The target is a DUF2019 domain-containing protein from Agromyces badenianii.

Target sequence: MAQDVEELVAQYRDLLVQRSMESARPSVANKLFDRNHAIHKILRESDEGRRAISGLMDDDVDAVRLAAAVHTLQWDPVAAERVLEDIETGPGLVAFDAKWTLREYRDGNLNLDW

Starting minibinder sequence: MVFTPALNYMYKAAKRFPGKEGKKIRKKLKEVAKNGEELTEEELDEIFEELYEYRKKALKKRKKQ

Predicted structure:
Amino acid sequence: MAQDVEELVAQYRDLLVQRSMESARPSVANKLFDRNHAIHKILRESDEGRRAISGLMDDDVDAVRLAAAVHTLQWDPVAAERVLEDIETGPGLVAFDAKWTLREYRDGNLNLDW
Amino acid sequence: MVFTPALNYMYKAAKRFPGKEGKKIRKKLKEVAKNGEELTEEELDEIFEELYEYRKKALKKRKKQ
């Protein structure tokens, strides 16, 4: 079945939502993280795919906003950094992730090509 | 195990980091995974600071000054 950007970004989002619910099953959460990463590598290859990910920086779910902002660092770092800084000021473990991912990015150590 | 995205990125990087300091990073991440199911933000920050320092030391040793 051929997949288009709309279907891929829906899968991208669903994987992040599912992963956020799997704290008790680490191997499942890791597989979901890897699958989301693989889909982002497909989406980032086109203007439409990049815009679809970046639009998720406005999503209601924290895990989705975080991942979308991290991936958007690759093509719109100004917008992505603002979103990560905003998440960092808020509550919860998502703030921890925003802080450290942004630090890794600014130090040149964030690798998104694995 | 705590599966925040930031820990996952560190784990992926650590798999390719050779030498003694790379082993320390991977061992620490496995210990966090085994024992760290309900770590606070402060505890996670302390773990990341430690991992970051191990990586800095490993990078210094590689650069051969």

All structures and binding effects described here are inferred by computation, and none has been measured.

We begin with D45A. On the binder's third helix, D45 forms a salt bridge with the target's K99 and a hydrogen bond to its W100. Would alanine tighten or loosen the grip? Loosen it, the prediction says. No reliable bound structure emerges, but a methyl group can make neither interaction, which probably explains the loss. The starting design remains our reference, the best design so far.

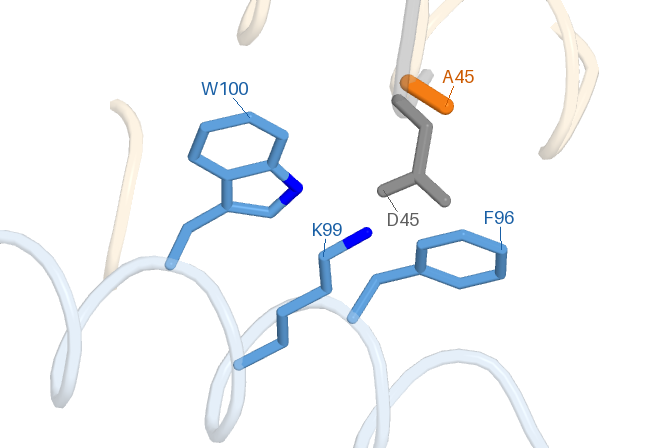
D45A beside the target's F96, K99 and W100, with the old side chain gray, the new one orange and target residues blue. Here and below, any dashes link polar atoms that lie close in one sampled model; the text goes by what most predictions agree on, which may be fewer bonds.

Farther along that helix, R55 pairs with the target's E104 and rests against its N109. How does R55Q stack up against the reference? Behind it in predicted binding, and its position on the target is uncertain. Glutamine is polar but neutral, so the likely cost is the lost attraction to E104.

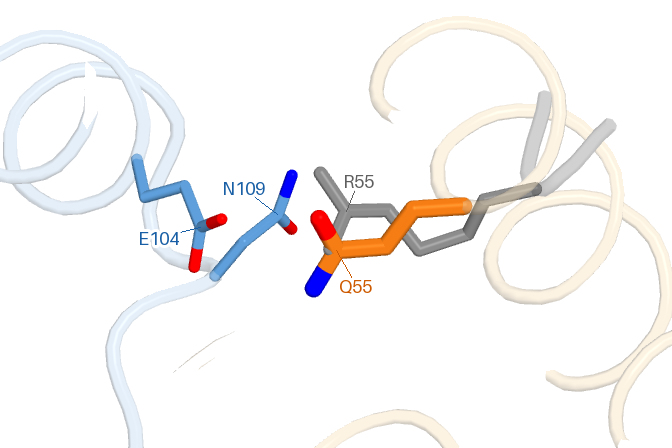
R55Q with the target's E104 and N109.

D45Y puts an aromatic ring in place of the aspartate that engages the target's K99 and W100. If this candidate were built, would it beat the reference? Probably not; it is predicted to fall short. There is no dependable structure to inspect, but whatever tyrosine offers in surface apparently cannot replace a compact, negatively charged group.

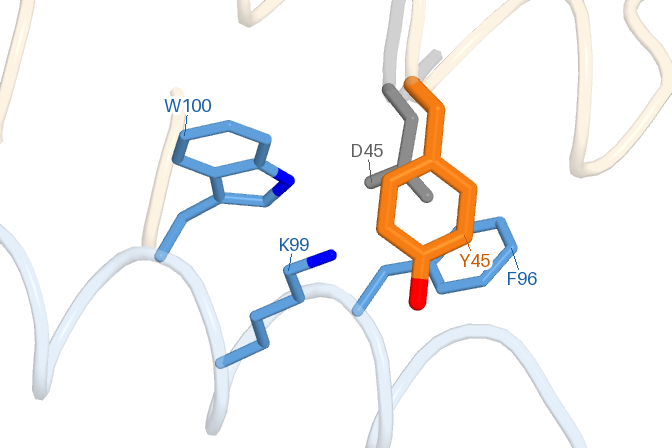
D45Y with the target's F96, K99 and W100.

D45R reverses the charge facing the same target residues, K99 and W100. What outcome should we expect? Binding is likely impaired, and again the model cannot place the binder with confidence. Arginine may repel K99, but since small, aromatic and positive replacements all lose, the simplest inference is that the carboxylate itself matters.

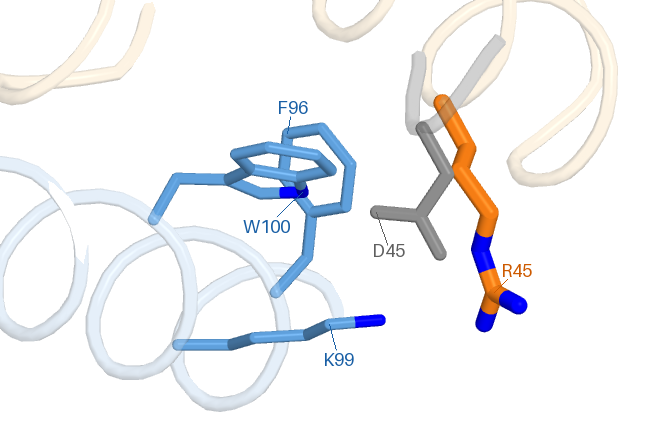
D45R with the target's F96, K99 and W100.

Now take V2Y, in the binder's opening loop, together with G36V, in its second helix. Neither original residue keeps a consistent contact with the target. What does the pair do to the strength of the complex? Strengthens it, by prediction. Y2 lies against the target's S23, P26 and A29, and the binder's Y9 gains contact with the target's T101, while V36 stays off the interface. The surface covered by the new ring is a plausible cause, though an indirect effect of valine cannot be separated from it. Both edits enter the reference.

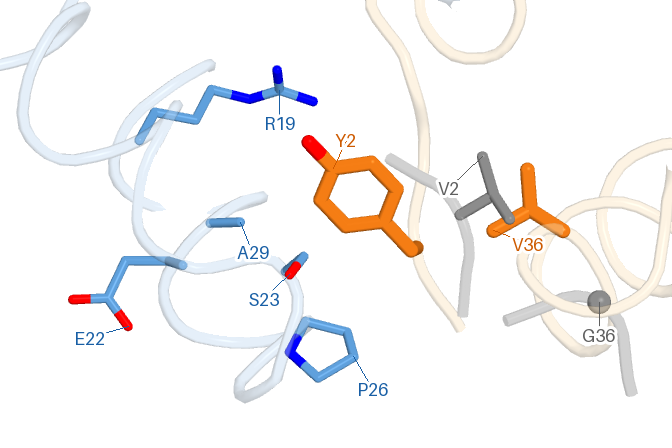
V2Y and G36V, with the target's R19, E22, S23, P26 and A29.

Y2W enlarges the ring lying on the target's S23, P26 and A29. It comes with E41W, on the third helix, where glutamate touches the target's G92 and hydrogen-bonds to the backbone of G92 and L93. Would these tryptophans make the binder better? Probably not; the modelled result is worse. W2 trades the target's A29 for L93, and W41 sits against G92 and L93 without the hydrogen bonds. Either ring may be too bulky for its site, but we cannot tell which is responsible.

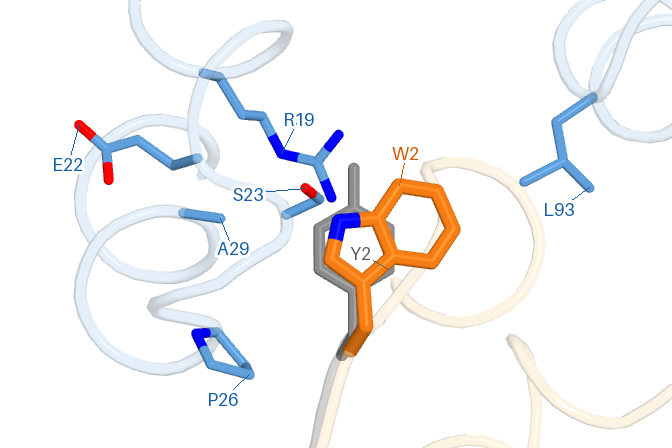
Y2W with target residues including S23, P26, A29 and L93.

Consider M1L with L44Q. The binder's M1 hydrogen-bonds through its backbone to the target's N30, and L44 leans on the target's F96. Would the grip tighten or loosen? It is predicted to loosen. L1 only grazes the target's P26 and N30, as Q44 does its L93 and F96. Despite some gains elsewhere, the binder's F48 loses contact with F96, and D45 loses its hydrogen bond to the target's W100. A polar amide may unsettle this hydrophobic patch, although M1L could contribute.

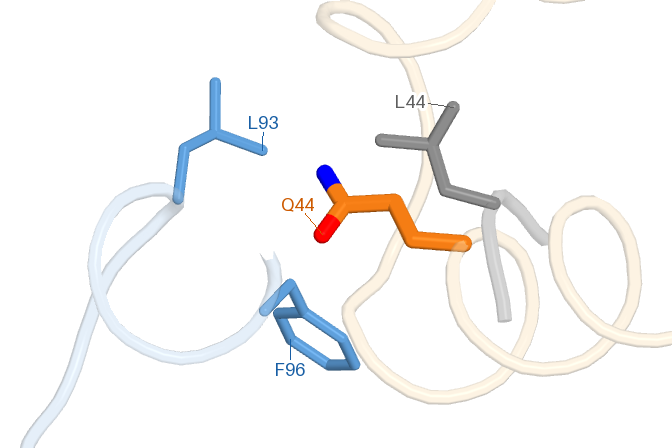
L44Q with the target's L93 and F96.

E41I replaces the glutamate that hydrogen-bonds to the target's backbone at G92 and L93. How does this candidate compare with the reference? Far ahead of it in predicted binding. I41 touches G92 with no hydrogen bonds, while the binder's Y52 gains packing and a hydrogen bond with the target's E104 and gives up packing against D107. Taking a charged group out of water is costly, and glutamate's hydrogen bonds may never have repaid that cost, which isoleucine avoids. E41I is carried forward.

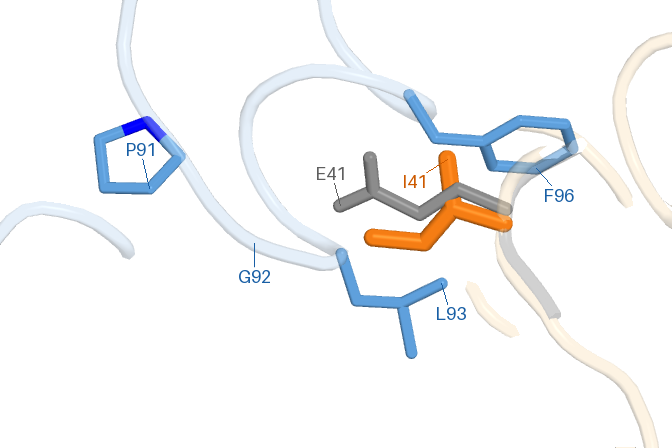
E41I with the target's P91, G92, L93 and F96.

In the opening loop, F3 uses its backbone to hydrogen-bond with the target's R19 and N30. If we built F3N, would it outdo the reference? Probably not; it is expected to bind less well. N3 keeps only the bond to R19. Nearby, the binder's Y2 slips off the target's P26 and A29, and P5 leaves the target's F33, losses that new contacts elsewhere seem not to offset. Perhaps a large ring at position 3 holds the loop in shape for its neighbors.

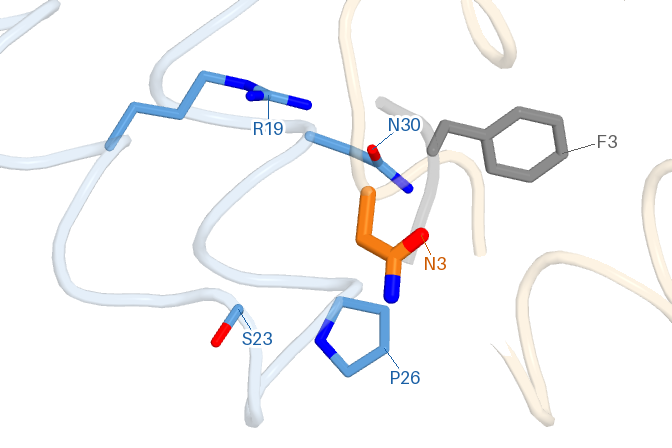
F3N with the target's R19, S23, P26 and N30.

Next come A13L and E49D together. A13, on the first helix, just brushes the target's E104 and N109, while E49, on the third, lies against the target's W100 and pairs with its R103. What should we expect for binding? It is likely impaired relative to the reference. L13 settles against N109 and D49 keeps the glutamate's partners, while the binder's Y52 shifts its hydrogen bonding from the target's E104 to D107. These contacts neither explain the decline clearly nor single out one edit.

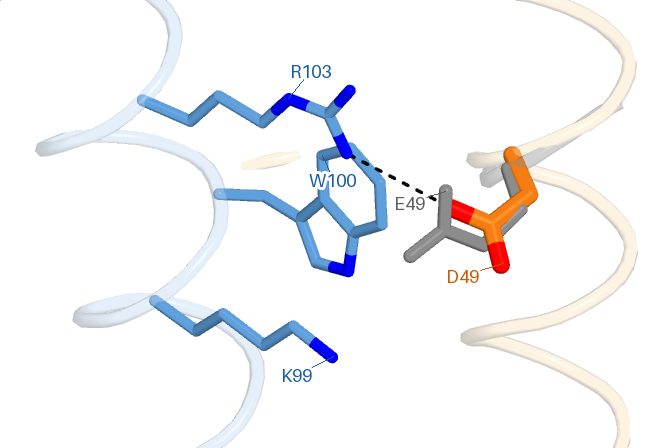
E49D with the target's K99, W100 and R103.

In the reference, K12 on the first helix rests against the target's W114. What does K12M do to the strength of the complex? Strengthens it, according to the model. M12 keeps that contact, the binder's A13 now meets the target's N109, and R16 hydrogen-bonds to the target's N111. Methionine offers a similar flexible reach without the charge, which probably suits the tryptophan ring better. This candidate becomes the reference.

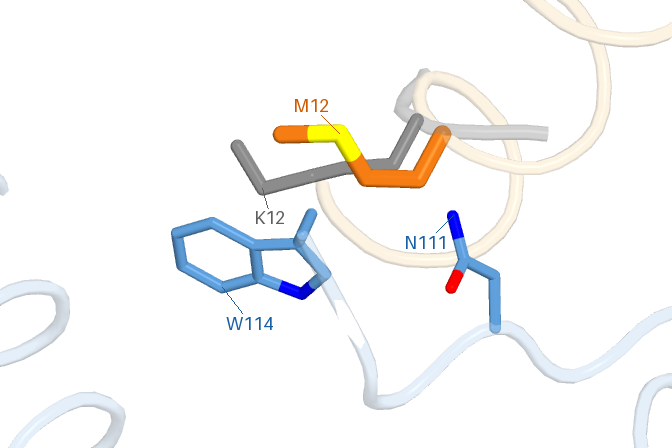
K12M with the target's N111 and W114.

L44A trims the leucine that leans on the target's F96. Would that make the binder better? Probably not; it is predicted to be far worse. A44 still touches F96, but the binder's T4 loses the target's L93, and Y52 exchanges its hydrogen bonding with the target's E104 for D107. A contact can survive while covering much less surface, and leucine's nonpolar bulk appears to be what counts here.

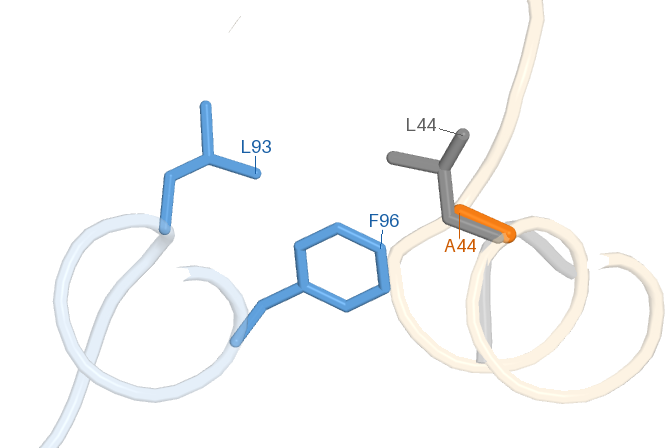
L44A with the target's L93 and F96.

Now pair P5Y with Y52R. P5 nestles among the target's F33, L66 and D97. Y52 spreads across the target's W100, R103, E104 and D107, hydrogen-bonding to R103 and E104. Is the grip tighter or looser? Looser, by prediction. Y5 extends to the target's R19 and A67 while keeping proline's partners. R52 retains W100 and forms a salt bridge with D107, but leaves E104 and brings its positive charge near R103. That repulsion, or the loss of proline's rigidity, could outweigh the added contacts.

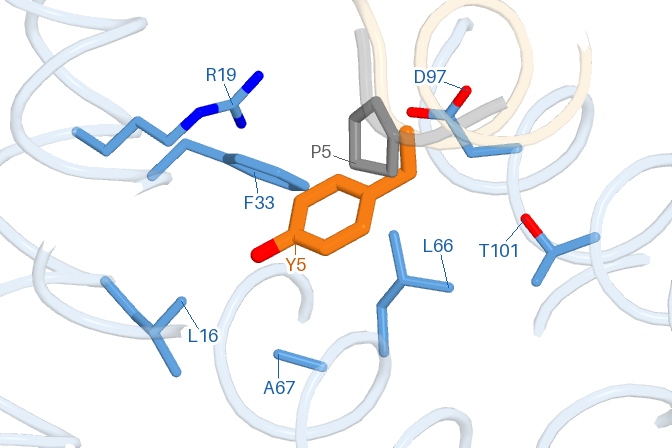
P5Y with target residues including R19, F33, L66, A67 and D97.

Y2F removes the hydroxyl from a ring that now touches the target's R19, P26 and A29. How does it stack up against the reference? Roughly level in predicted binding. F2 keeps P26 and A29 but loses R19, suggesting that the hydroxyl adds little to what the ring provides. The reference keeps its tyrosine.

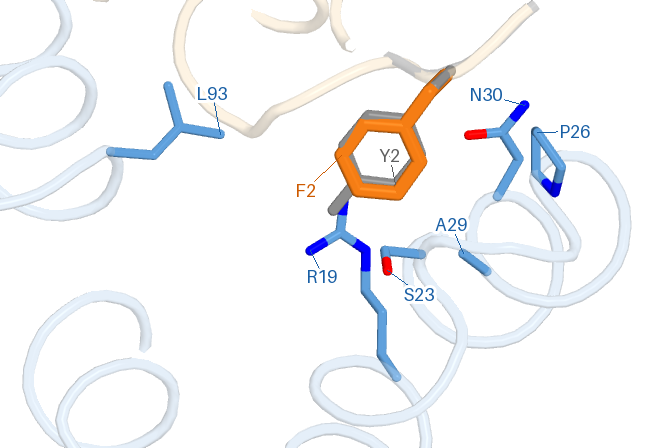
Y2F with target residues including R19, P26 and A29.

F3W changes the residue whose backbone bonds to the target's R19 and N30, and its companion L7I changes one with no lasting target contact. Would this candidate, once built, beat the reference? Probably not; they are predicted to be even, and neither edit is kept. W3 preserves the backbone bonds and also rests on N30, while I7 remains uninvolved, consistent with position 3 accepting another aromatic ring. The binder's Y52 loses its hydrogen bonds to the target's E104 here too, so that loss alone is a poor explanation for earlier setbacks.

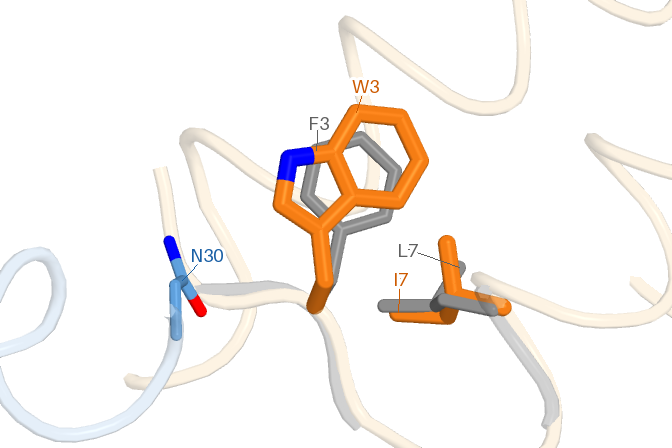
F3W and L7I, with the target's N30.

On the first helix, N8 sits against the target's F33. What is the expected outcome of N8H? Binding is likely comparable, so the reference stands. H8 keeps F33 and adds packing and a hydrogen bond with the target's W114, but the binder's R16 loses its bond to the target's N111. The gain and loss may cancel.

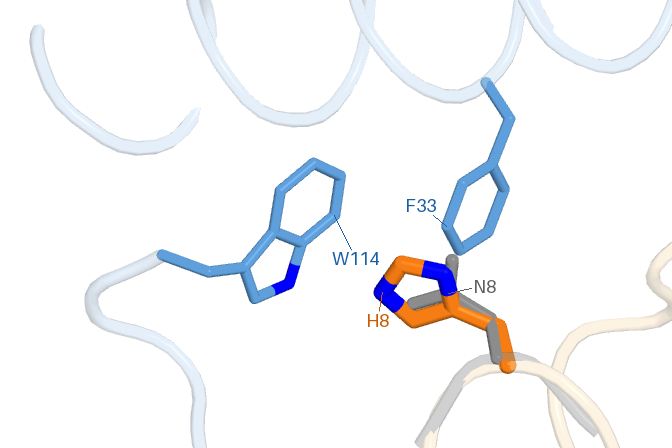
N8H with the target's F33 and W114.

E49R reverses the charge of the glutamate that touches the target's W100 and pairs with its R103. What happens to the strength of the complex? Nothing notable is predicted, and the edit is not kept. R49 still lies against W100, although the salt bridge is gone and the target's K99 presents a like charge nearby. Apparently this salt bridge contributes little, perhaps because water screens the charges.

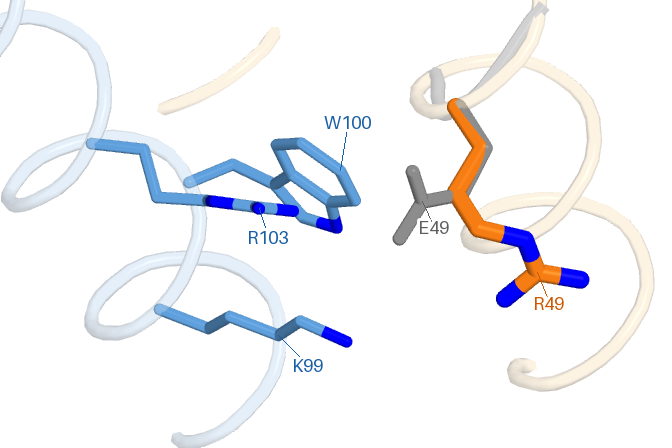
E49R with the target's K99, W100 and R103.

The best design overall carries V2Y, K12M, G36V and E41I. Its interface is modelled with confidence, and it is predicted to bind far better than the starting design.

Final sequence: MYFTPALNYMYMAAKRFPGKEGKKIRKKLKEVAKNVEELTIEELDEIFEELYEYRKKALKKRKKQ

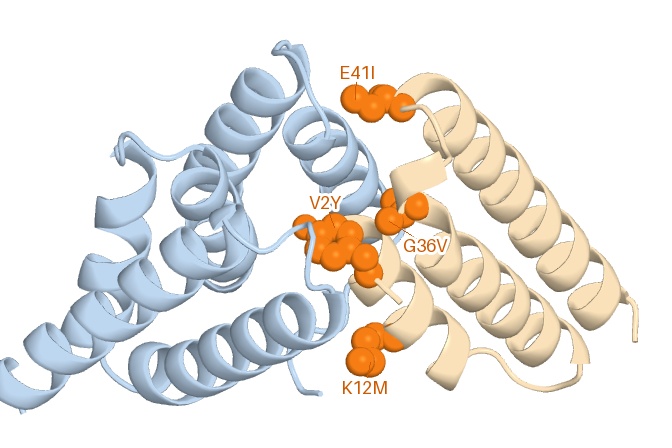
The whole final complex, with the target pale blue, the binder pale orange and the side chains that differ from the start as orange spheres.

So what does this target want from a binder? Along the third helix, the predictions favor isoleucine at 41 beside the target's G92 and L93, leucine's full bulk at 44 against its F96, aspartate at 45 for its K99 and W100, and arginine at 55 for its E104 and D107. The binder's aromatic F48 and Y52 also cover W100, though neither was edited alone. Toward the binder's other end, the favored designs have aromatic rings at 2 and 3, methionine at 12 against the target's W114, and P5 and Y9 on the hydrophobic surface around the target's F33.

The predictions argue against shrinking L44, removing the charge at 45 or 55, or replacing the ring at 3 with asparagine, while histidine at 8 and a reversed charge at 49 are tolerated. They favor well-fitted nonpolar side chains and a few particular charge pairs over simply adding contacts.